Q: The target is a bacterial HPt domain-containing protein: MITDNDMPQGKKIIIRVDSDLEDLIPGFLENRRRDITAIFEALERSDYDYIAGTGHTMKGVGGGYGFDAITDIGGSIEAAAQQKDPVKIKHCLDELSNYLQCIEIVFEPG

The starting binder is a nanobody: EVQLVESGGGLVQAGGSLRLSCVASGITLKNKIMAWYRQPPGNERDWVATIVDEYAAYADSVKGRFTVSRDNAKNTLYLQMNSLEPEDTATYYCWDLGNDIWGQGTLVTVSS

A model of the two together, with the target as the first chain:
């Protein structure tokens, strides 16, 4: 799992993505930001099933685009939601937000 | 070193509006997960709204009446509160999730 301690300030994480997917990447990344706000809303309702499902989906789609850290964070969100642990869930959201700030996408022919 | 300072609270009549500000120093608010909470007299802090980039989520009790926004040039988080009700009376706090830092709060009193 990536944290502020694991990433020097200002350093970028290079993610290599098949150029055939280029048109999909901005939407994929924006959906992660929407996931953050949706999870806060679900926490107010104590809807841990929604949060676990969101984490599960994030886990499943992260690897398909080459975002292994998103897969890992999604799994952590799912596990924390199964434990009904809002503090851990919020920590995972911070890790996701930091990761999204640090990535740089390089598109390569498949 | 990281500080959040809320302002804009006051006494307002039901149906009125207020805009709260939260000015940050020691951090840049751009790209941070920021939230507003409120603490009614004698009660726990309740979540009000969260903003990530331009995306926001709201507690059911404030949806359609409150809007969270951010002005990155002024390093300031805002909460626009419309159609205020007496049950909105509380001390309002901004919160920086990443640093787990709270402001000292600004009191909003809504009278009938």
């Amino acid at each position: 799992m990536i944290t502020d301690n694991d990433m020097p300030q200002g350093k970028k994480i290079i993610i290599r993505v098949d150029s055939d997917l280029e048109d999909l990447i901005p939407g994929f990344l924006e959906n992660r930001r929407r996931d953050i706000t949706a999870i806060f809303e679900a926490l107010e309702r104590s809807d841990y099933d929604y949060i676990a499902g969101t984490g599960h989906t994030m886990k499943g789609v992260g690897g398909g685009y080459g975002f292994d850290a998103i897969t890992d964070i999604g799994g952590s969100i799912e596990a924390a939601a199964q434990q009904k642990d809002p503090v851990k869930i919020k920590h995972c959201l911070d890790e996701l937000s930091n990761y999204l700030q640090c990535i740089e996408i390089v598109f390569e022919p498949g | 070193e990281v500080q959040l300072v809320e302002s804009g609270g006051g006494l307002v009549q039901a149906g009125g509006s207020l805009r709260l500000s939260c000015v940050a120093s020691g951090i840049t608010l751009k790209n941070k997960i920021m939230a507003w909470y409120r603490q009614p007299p004698g009660n726990e802090r309740d979540w009000v709204a969260t903003i990530v980039d331009e995306y926001a989520a709201y507690a059911d009790s404030v949806k359609g009446r409150f809007t969270v926004s951010r002005d990155n040039a002024k390093n300031t988080l805002y909460l626009q509160m419309n159609s205020l009700e007496p049950e909105d009376t509380a001390t309002y706090y901004c919160w920086d999730l990443g640093n787990d830092i709270w402001g000292q709060g600004t009191l909003v009193t809504v009278s009938s």

Where do they meet?

A: On a helical face of the target. With each chain numbered sequentially, binder I33, W47, T50, W95 and L97 surround target F40. In CDR2, binder V52 lies against target I36 and T37, binder D53 forms a salt bridge with target R33, and binder Y55 hydrogen-bonds to target E30. All structures and outcomes here are computed, with no experiment behind them. Each round makes swaps in the reference, the best binder so far.

Q: What does V52->L + Y55->F + N99->T do?

A: Predicted affinity is higher, and this becomes the reference. Binder L52 keeps target I36 and trades T37 for R33. Binder F55, lacking the hydroxyl, loses the hydrogen bond to target E30 but adds packing against T37. Binder position 99 has no steady contact either way, while framework Y37 gains a hydrogen bond to target E44. No single swap can take the credit.

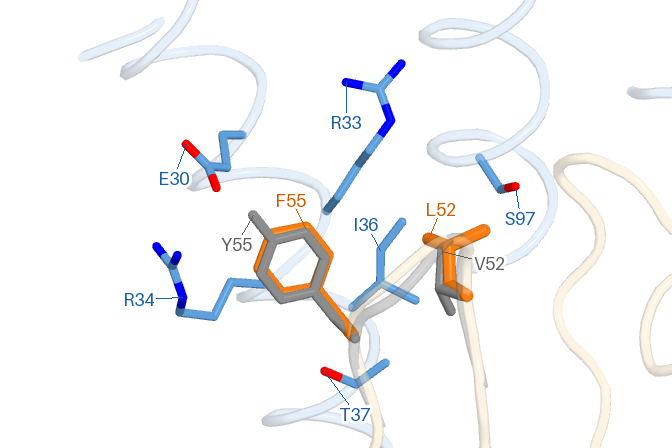
Y55->F and V52->L, old side chains gray and new ones orange, with target E30, R33, R34 and I36 in blue. Throughout, dashed lines are the polar contacts of just the one model drawn; the text counts only contacts that most of the models share.

Q: And L52->V + Y58->R + L97->V?

A: The calculation strongly disfavors it. Binder L97, in CDR3, rests against target F40, K90 and D94, which the shorter valine hardly reaches, and binder W95 also loses F40. Binder V52 still packs, and position 58 only grazes target E41 either way. Looser packing around F40 may contribute.

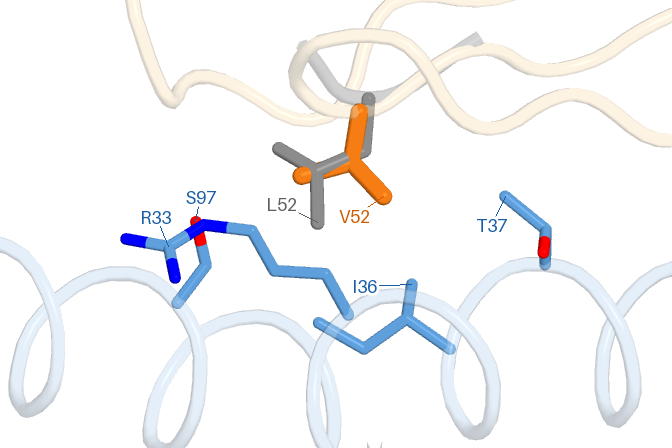
L52->V beside target R33, I36, T37 and S97.

Q: What about A56->P?

A: It is predicted to be beneficial and joins the reference. Both residues merely brush target T37, but binder L52 now reaches target S97, and binder D53 packs against target R33. Proline restricts the backbone, so it may settle CDR2 in a shape that suits its neighbors.

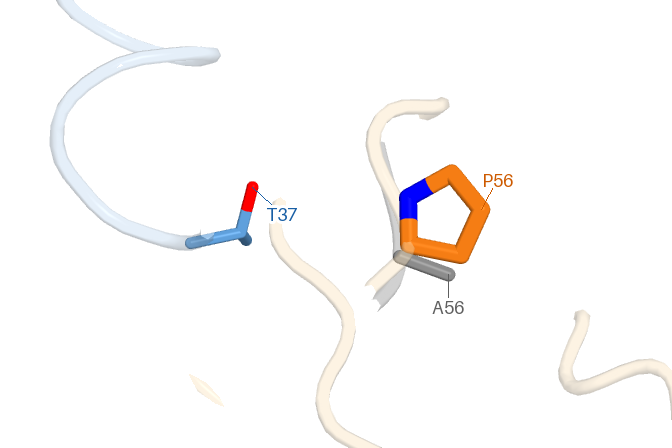
A56->P near target T37.

Q: How does T28->N fare?

A: It is predicted to be neutral and is not kept. This CDR1 position goes from no steady contact to a glancing one with target D6, while binder D53 loses its packing against target R33.

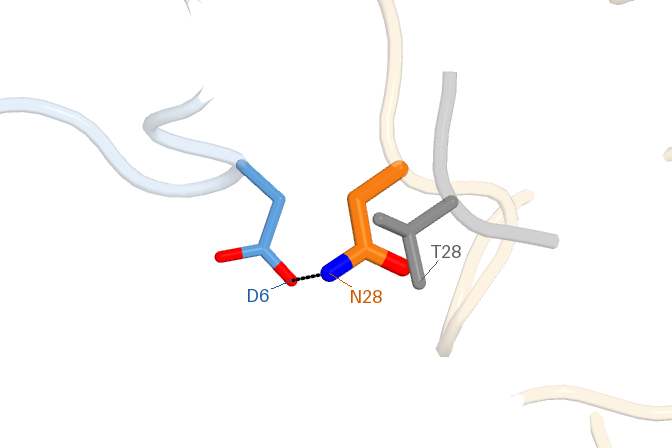
T28->N near target D6.

Q: What happens with I33->T + L52->M + Y58->L?

A: This is a far poorer predicted binder, with no reliable placement on the target. In the reference, binder I33 in CDR1 meets target I36, L93 and S97, and binder L52 shares part of that patch. A small polar threonine may cover it poorly, though the three effects cannot be separated.

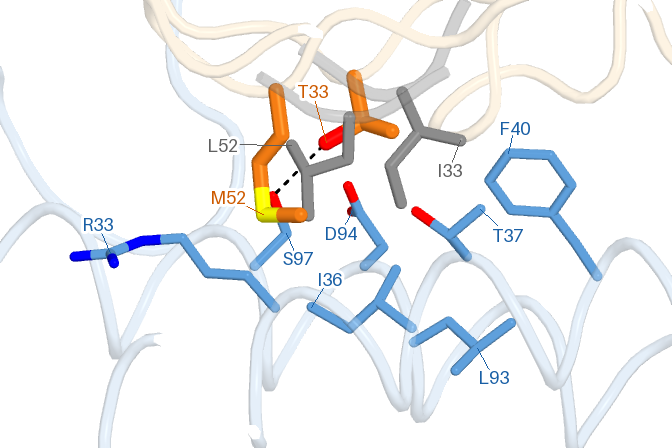
L52->M and I33->T among target R33, I36, L93 and S97.

Q: And I33->W alone?

A: The modelled interaction gets much weaker, and no dependable pose emerges. Tryptophan is hydrophobic too, so the likely difficulty is fitting its broad ring where isoleucine meets target I36, L93 and S97.

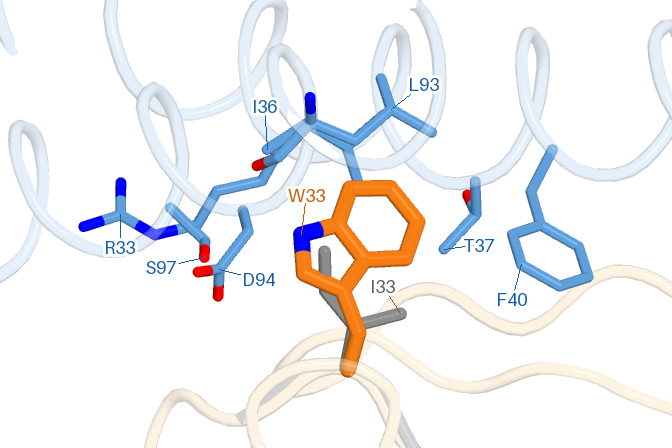
I33->W laid onto the earlier design's pose, with target I36, F40, L93 and S97.

Q: What comes of L52->A + F55->Y + T99->R?

A: Predicted affinity is far lower, and the complex is too uncertain to assign new contacts. Alanine removes most of the side chain that spans target R33, I36 and S97. That is a plausible cause, but this round does not isolate it.

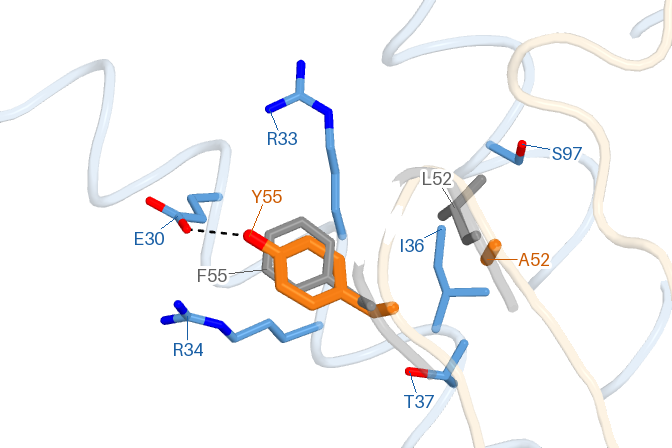
F55->Y and L52->A with target E30, R33, R34 and I36.

Q: How about L52->I?

A: The calculation disfavors it. Isoleucine keeps target R33 and I36 but misses S97. Binder Y37 also loses its hydrogen bond to target E44, and binder A57 its packing against target E41. The two side chains are the same size, so where they branch seems to matter.

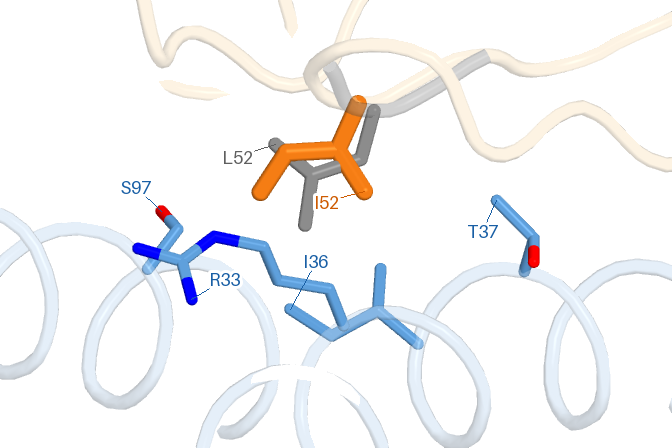
L52->I next to target R33, I36, T37 and S97.

Q: What does P56->L do?

A: Predicted affinity is about the same, so proline stays. Leucine only skims target T37 and E41. Elsewhere, gains and losses appear to balance: binder I33 picks up target F40 and binder F55 target T37, while the packing that came with proline disappears. Binder Y37 switches its hydrogen bond from target E44 to K90.

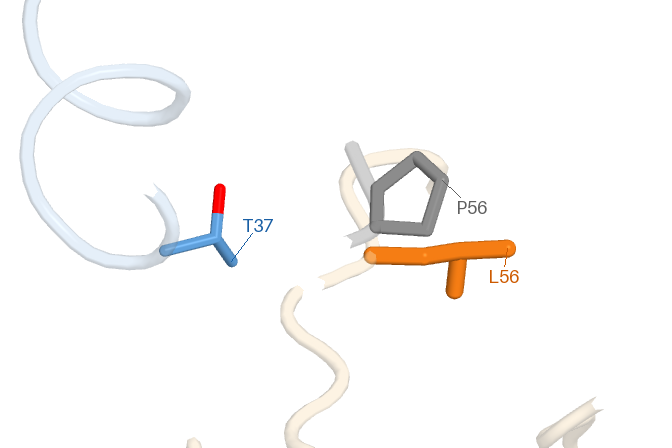
P56->L beside target T37.

Q: And L97->G?

A: It is predicted to be strongly deleterious, leaving no trustworthy pose. Glycine removes the side chain that lies against target F40, K90 and D94, and may also loosen CDR3. As a lone swap, it shows that the prediction depends heavily on this leucine.

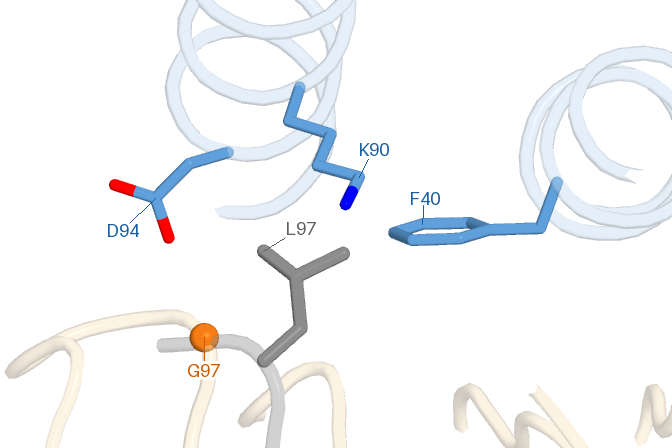
L97->G with target F40, K90 and D94.

Q: What about T50->N + D53->E + F55->R?

A: The modelled interaction weakens greatly, and the binder has no clear placement. In the reference, binder T50 touches target F40, binder D53 pairs with target R33, and binder F55 lies along target E30, R33 and R34. An arginine beside two target arginines could be repelled, though either other swap may matter too.

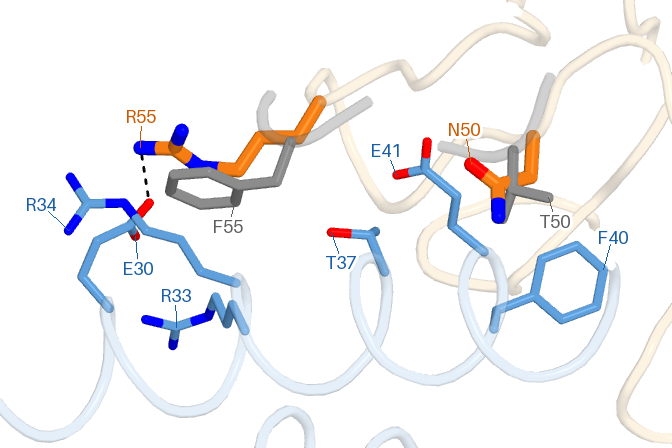
F55->R and T50->N with target E30, R33, R34 and F40.

Q: How does L52->A fare by itself?

A: It makes a much poorer predicted binder. Alanine holds target I36 but loses R33 and S97, and new backbone hydrogen bonds between binder N31 and target S97 and Q101 do not compensate. Leucine's reach appears important, and losing it could suffice to explain the earlier round containing this swap.

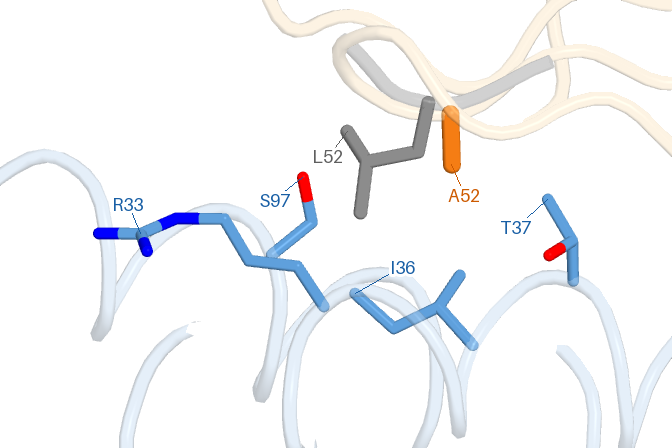
L52->A near target R33, I36, T37 and S97.

Q: And T50->W?

A: It is heavily disfavored by the calculation, which finds no convincing pose. Binder T50 sits against target F40, as do the bulky binder W47 and W95, so there is probably no room for another large ring.

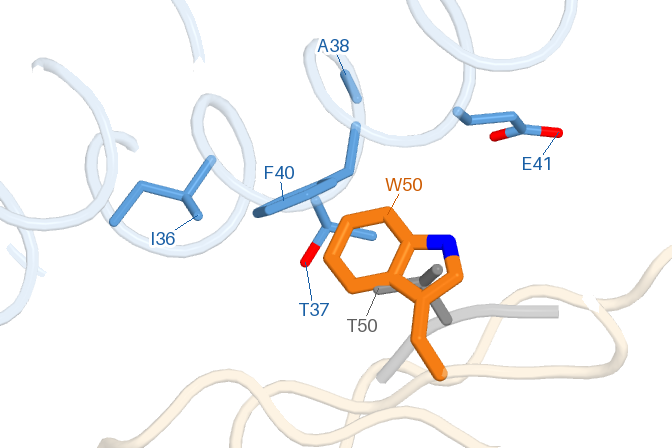
T50->W with target I36, T37, F40 and E41.

Q: What happens with F55->W?

A: Predicted affinity is much lower. Tryptophan stays against target R33 and R34 and hydrogen-bonds to E30, but no longer packs against it. Binder L52 loses target S97 and binder A57 loses target E41, although binder N31 gains a backbone hydrogen bond to S97. The larger ring may shift CDR2 at a cost the new bonds cannot repay.

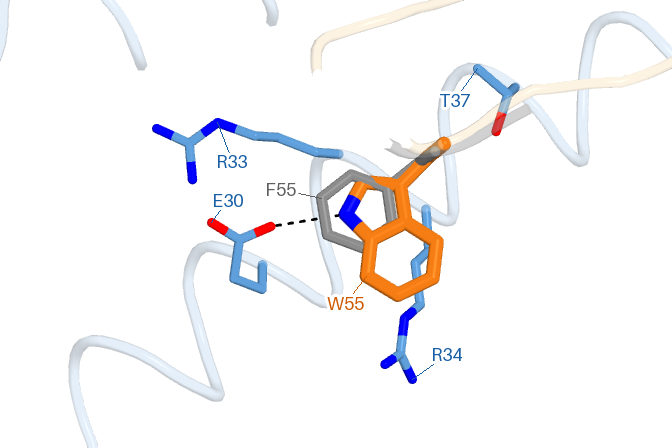
F55->W beside target E30, R33, R34 and T37.

Q: What about N31->Y + L52->T + G98->D?

A: The set is predicted to be highly deleterious, with no pose firm enough to read. Threonine shortens binder position 52, aspartate puts a negative charge near target D94, and tyrosine adds bulk where binder N31 meets target Q101. Any of these could contribute.

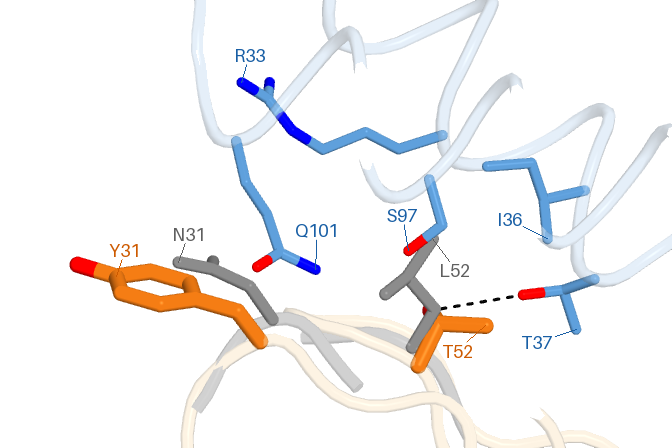
L52->T and N31->Y with target R33, I36, S97 and Q101.

Q: And L52->G + D53->S + F55->W?

A: The calculation strongly disfavors it and cannot place the binder reliably. The swaps remove both the leucine and the charge that engage target R33, and add a tryptophan already disfavored alone. CDR2 plausibly loses much of its hold on that helix.

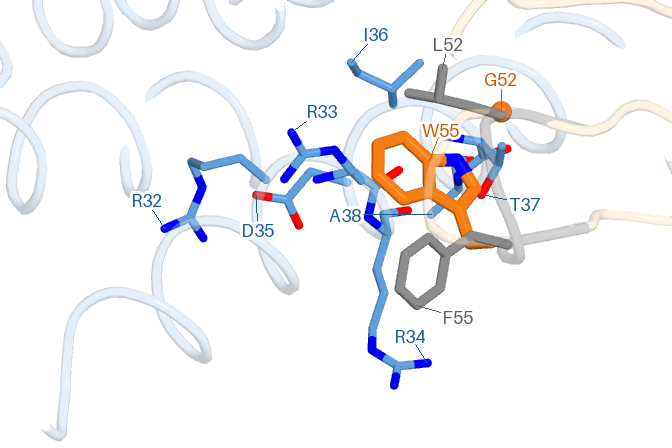
F55->W and L52->G laid onto the earlier design's pose, with target R33, R34, I36 and T37.

Q: What does L52->V + P56->V + L97->V do?

A: The modelled interaction gets far weaker. Binder V52 keeps target I36 and adds T37 but loses R33 and S97. Binder V97 keeps target F40 but loses K90 and D94, and position 56 still just brushes target T37. Both rounds that shorten these two leucines together fare badly, suggesting that valine lacks the reach at one or both sites.

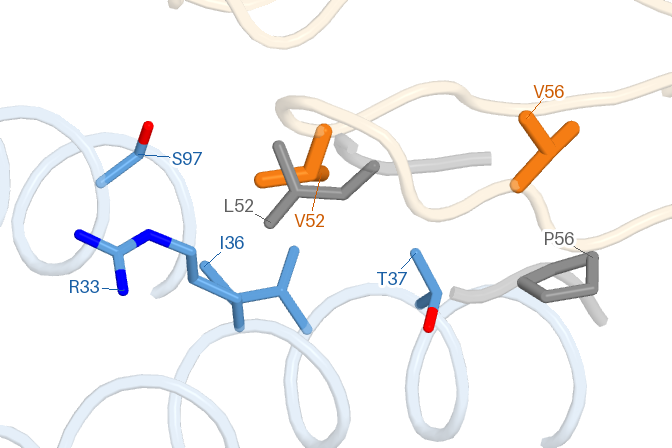
L52->V and P56->V near target R33, I36, T37 and S97.

Q: How about N31->G + F55->Y + T99->S?

A: This is a better predicted binder and becomes the reference. Binder Y55 keeps the ring's packing against target E30, R33 and R34, restores the hydrogen bond to E30, and adds a backbone hydrogen bond with T37. Binder G31 gives up packing against target Q101, but neighboring binder K30 gains a backbone hydrogen bond to it, perhaps helped by glycine's flexibility. Binder position 99 still has no steady contact. The gain belongs to the three swaps together.

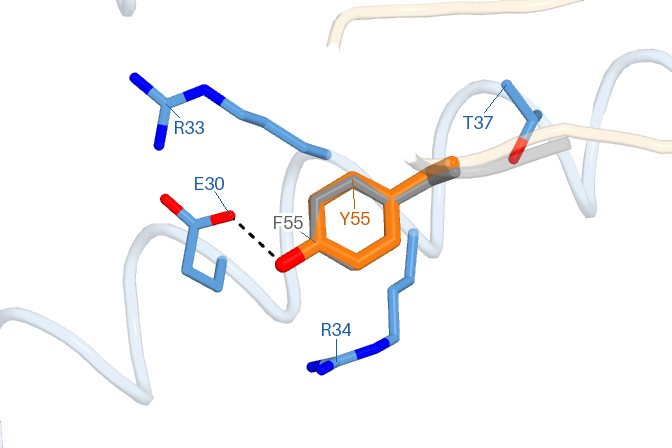
F55->Y with target E30, R33, R34 and T37.

Q: Which design is best overall?

A: That reference, a far better predicted binder than the start: EVQLVESGGGLVQAGGSLRLSCVASGITLKGKIMAWYRQPPGNERDWVATILDEYPAYADSVKGRFTVSRDNAKNTLYLQMNSLEPEDTATYYCWDLGSDIWGQGTLVTVSS

Relative to the start it carries N31->G + V52->L + A56->P + N99->S, with position 55 back to tyrosine, and its interface is modelled with confidence.

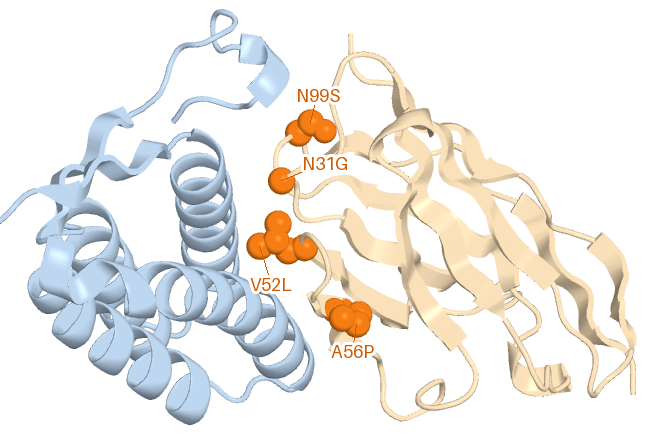
The whole final complex, target pale blue and binder pale orange, with side chains that differ from the start as orange spheres.

Q: So what does this target want from a binder?

A: The predictions favor closely fitted packing around target F40, supplied by binder W47, T50, W95 and L97, with binder I33 covering target I36, L93 and S97. At binder position 52 they prefer leucine, which spans target R33, I36 and S97, over isoleucine or alanine. Position 55 suits tyrosine or phenylalanine lying along target R33 and R34, with tyrosine also bonding to E30. At position 56, proline is favored over alanine, though leucine does about as well.

Polar contacts surround this core: binder D53 with target R33, binder K63 with target E41, binder Y37 with target E44, and binder K30 with target Q101. None is tested by a lone swap, so their individual worth is uncertain.

Above all, the predictions argue against tryptophan at binder positions 33, 50 and 55, and against cutting back the leucines at 52 and 97. They favor side chains long enough to reach across the target's helices without crowding them.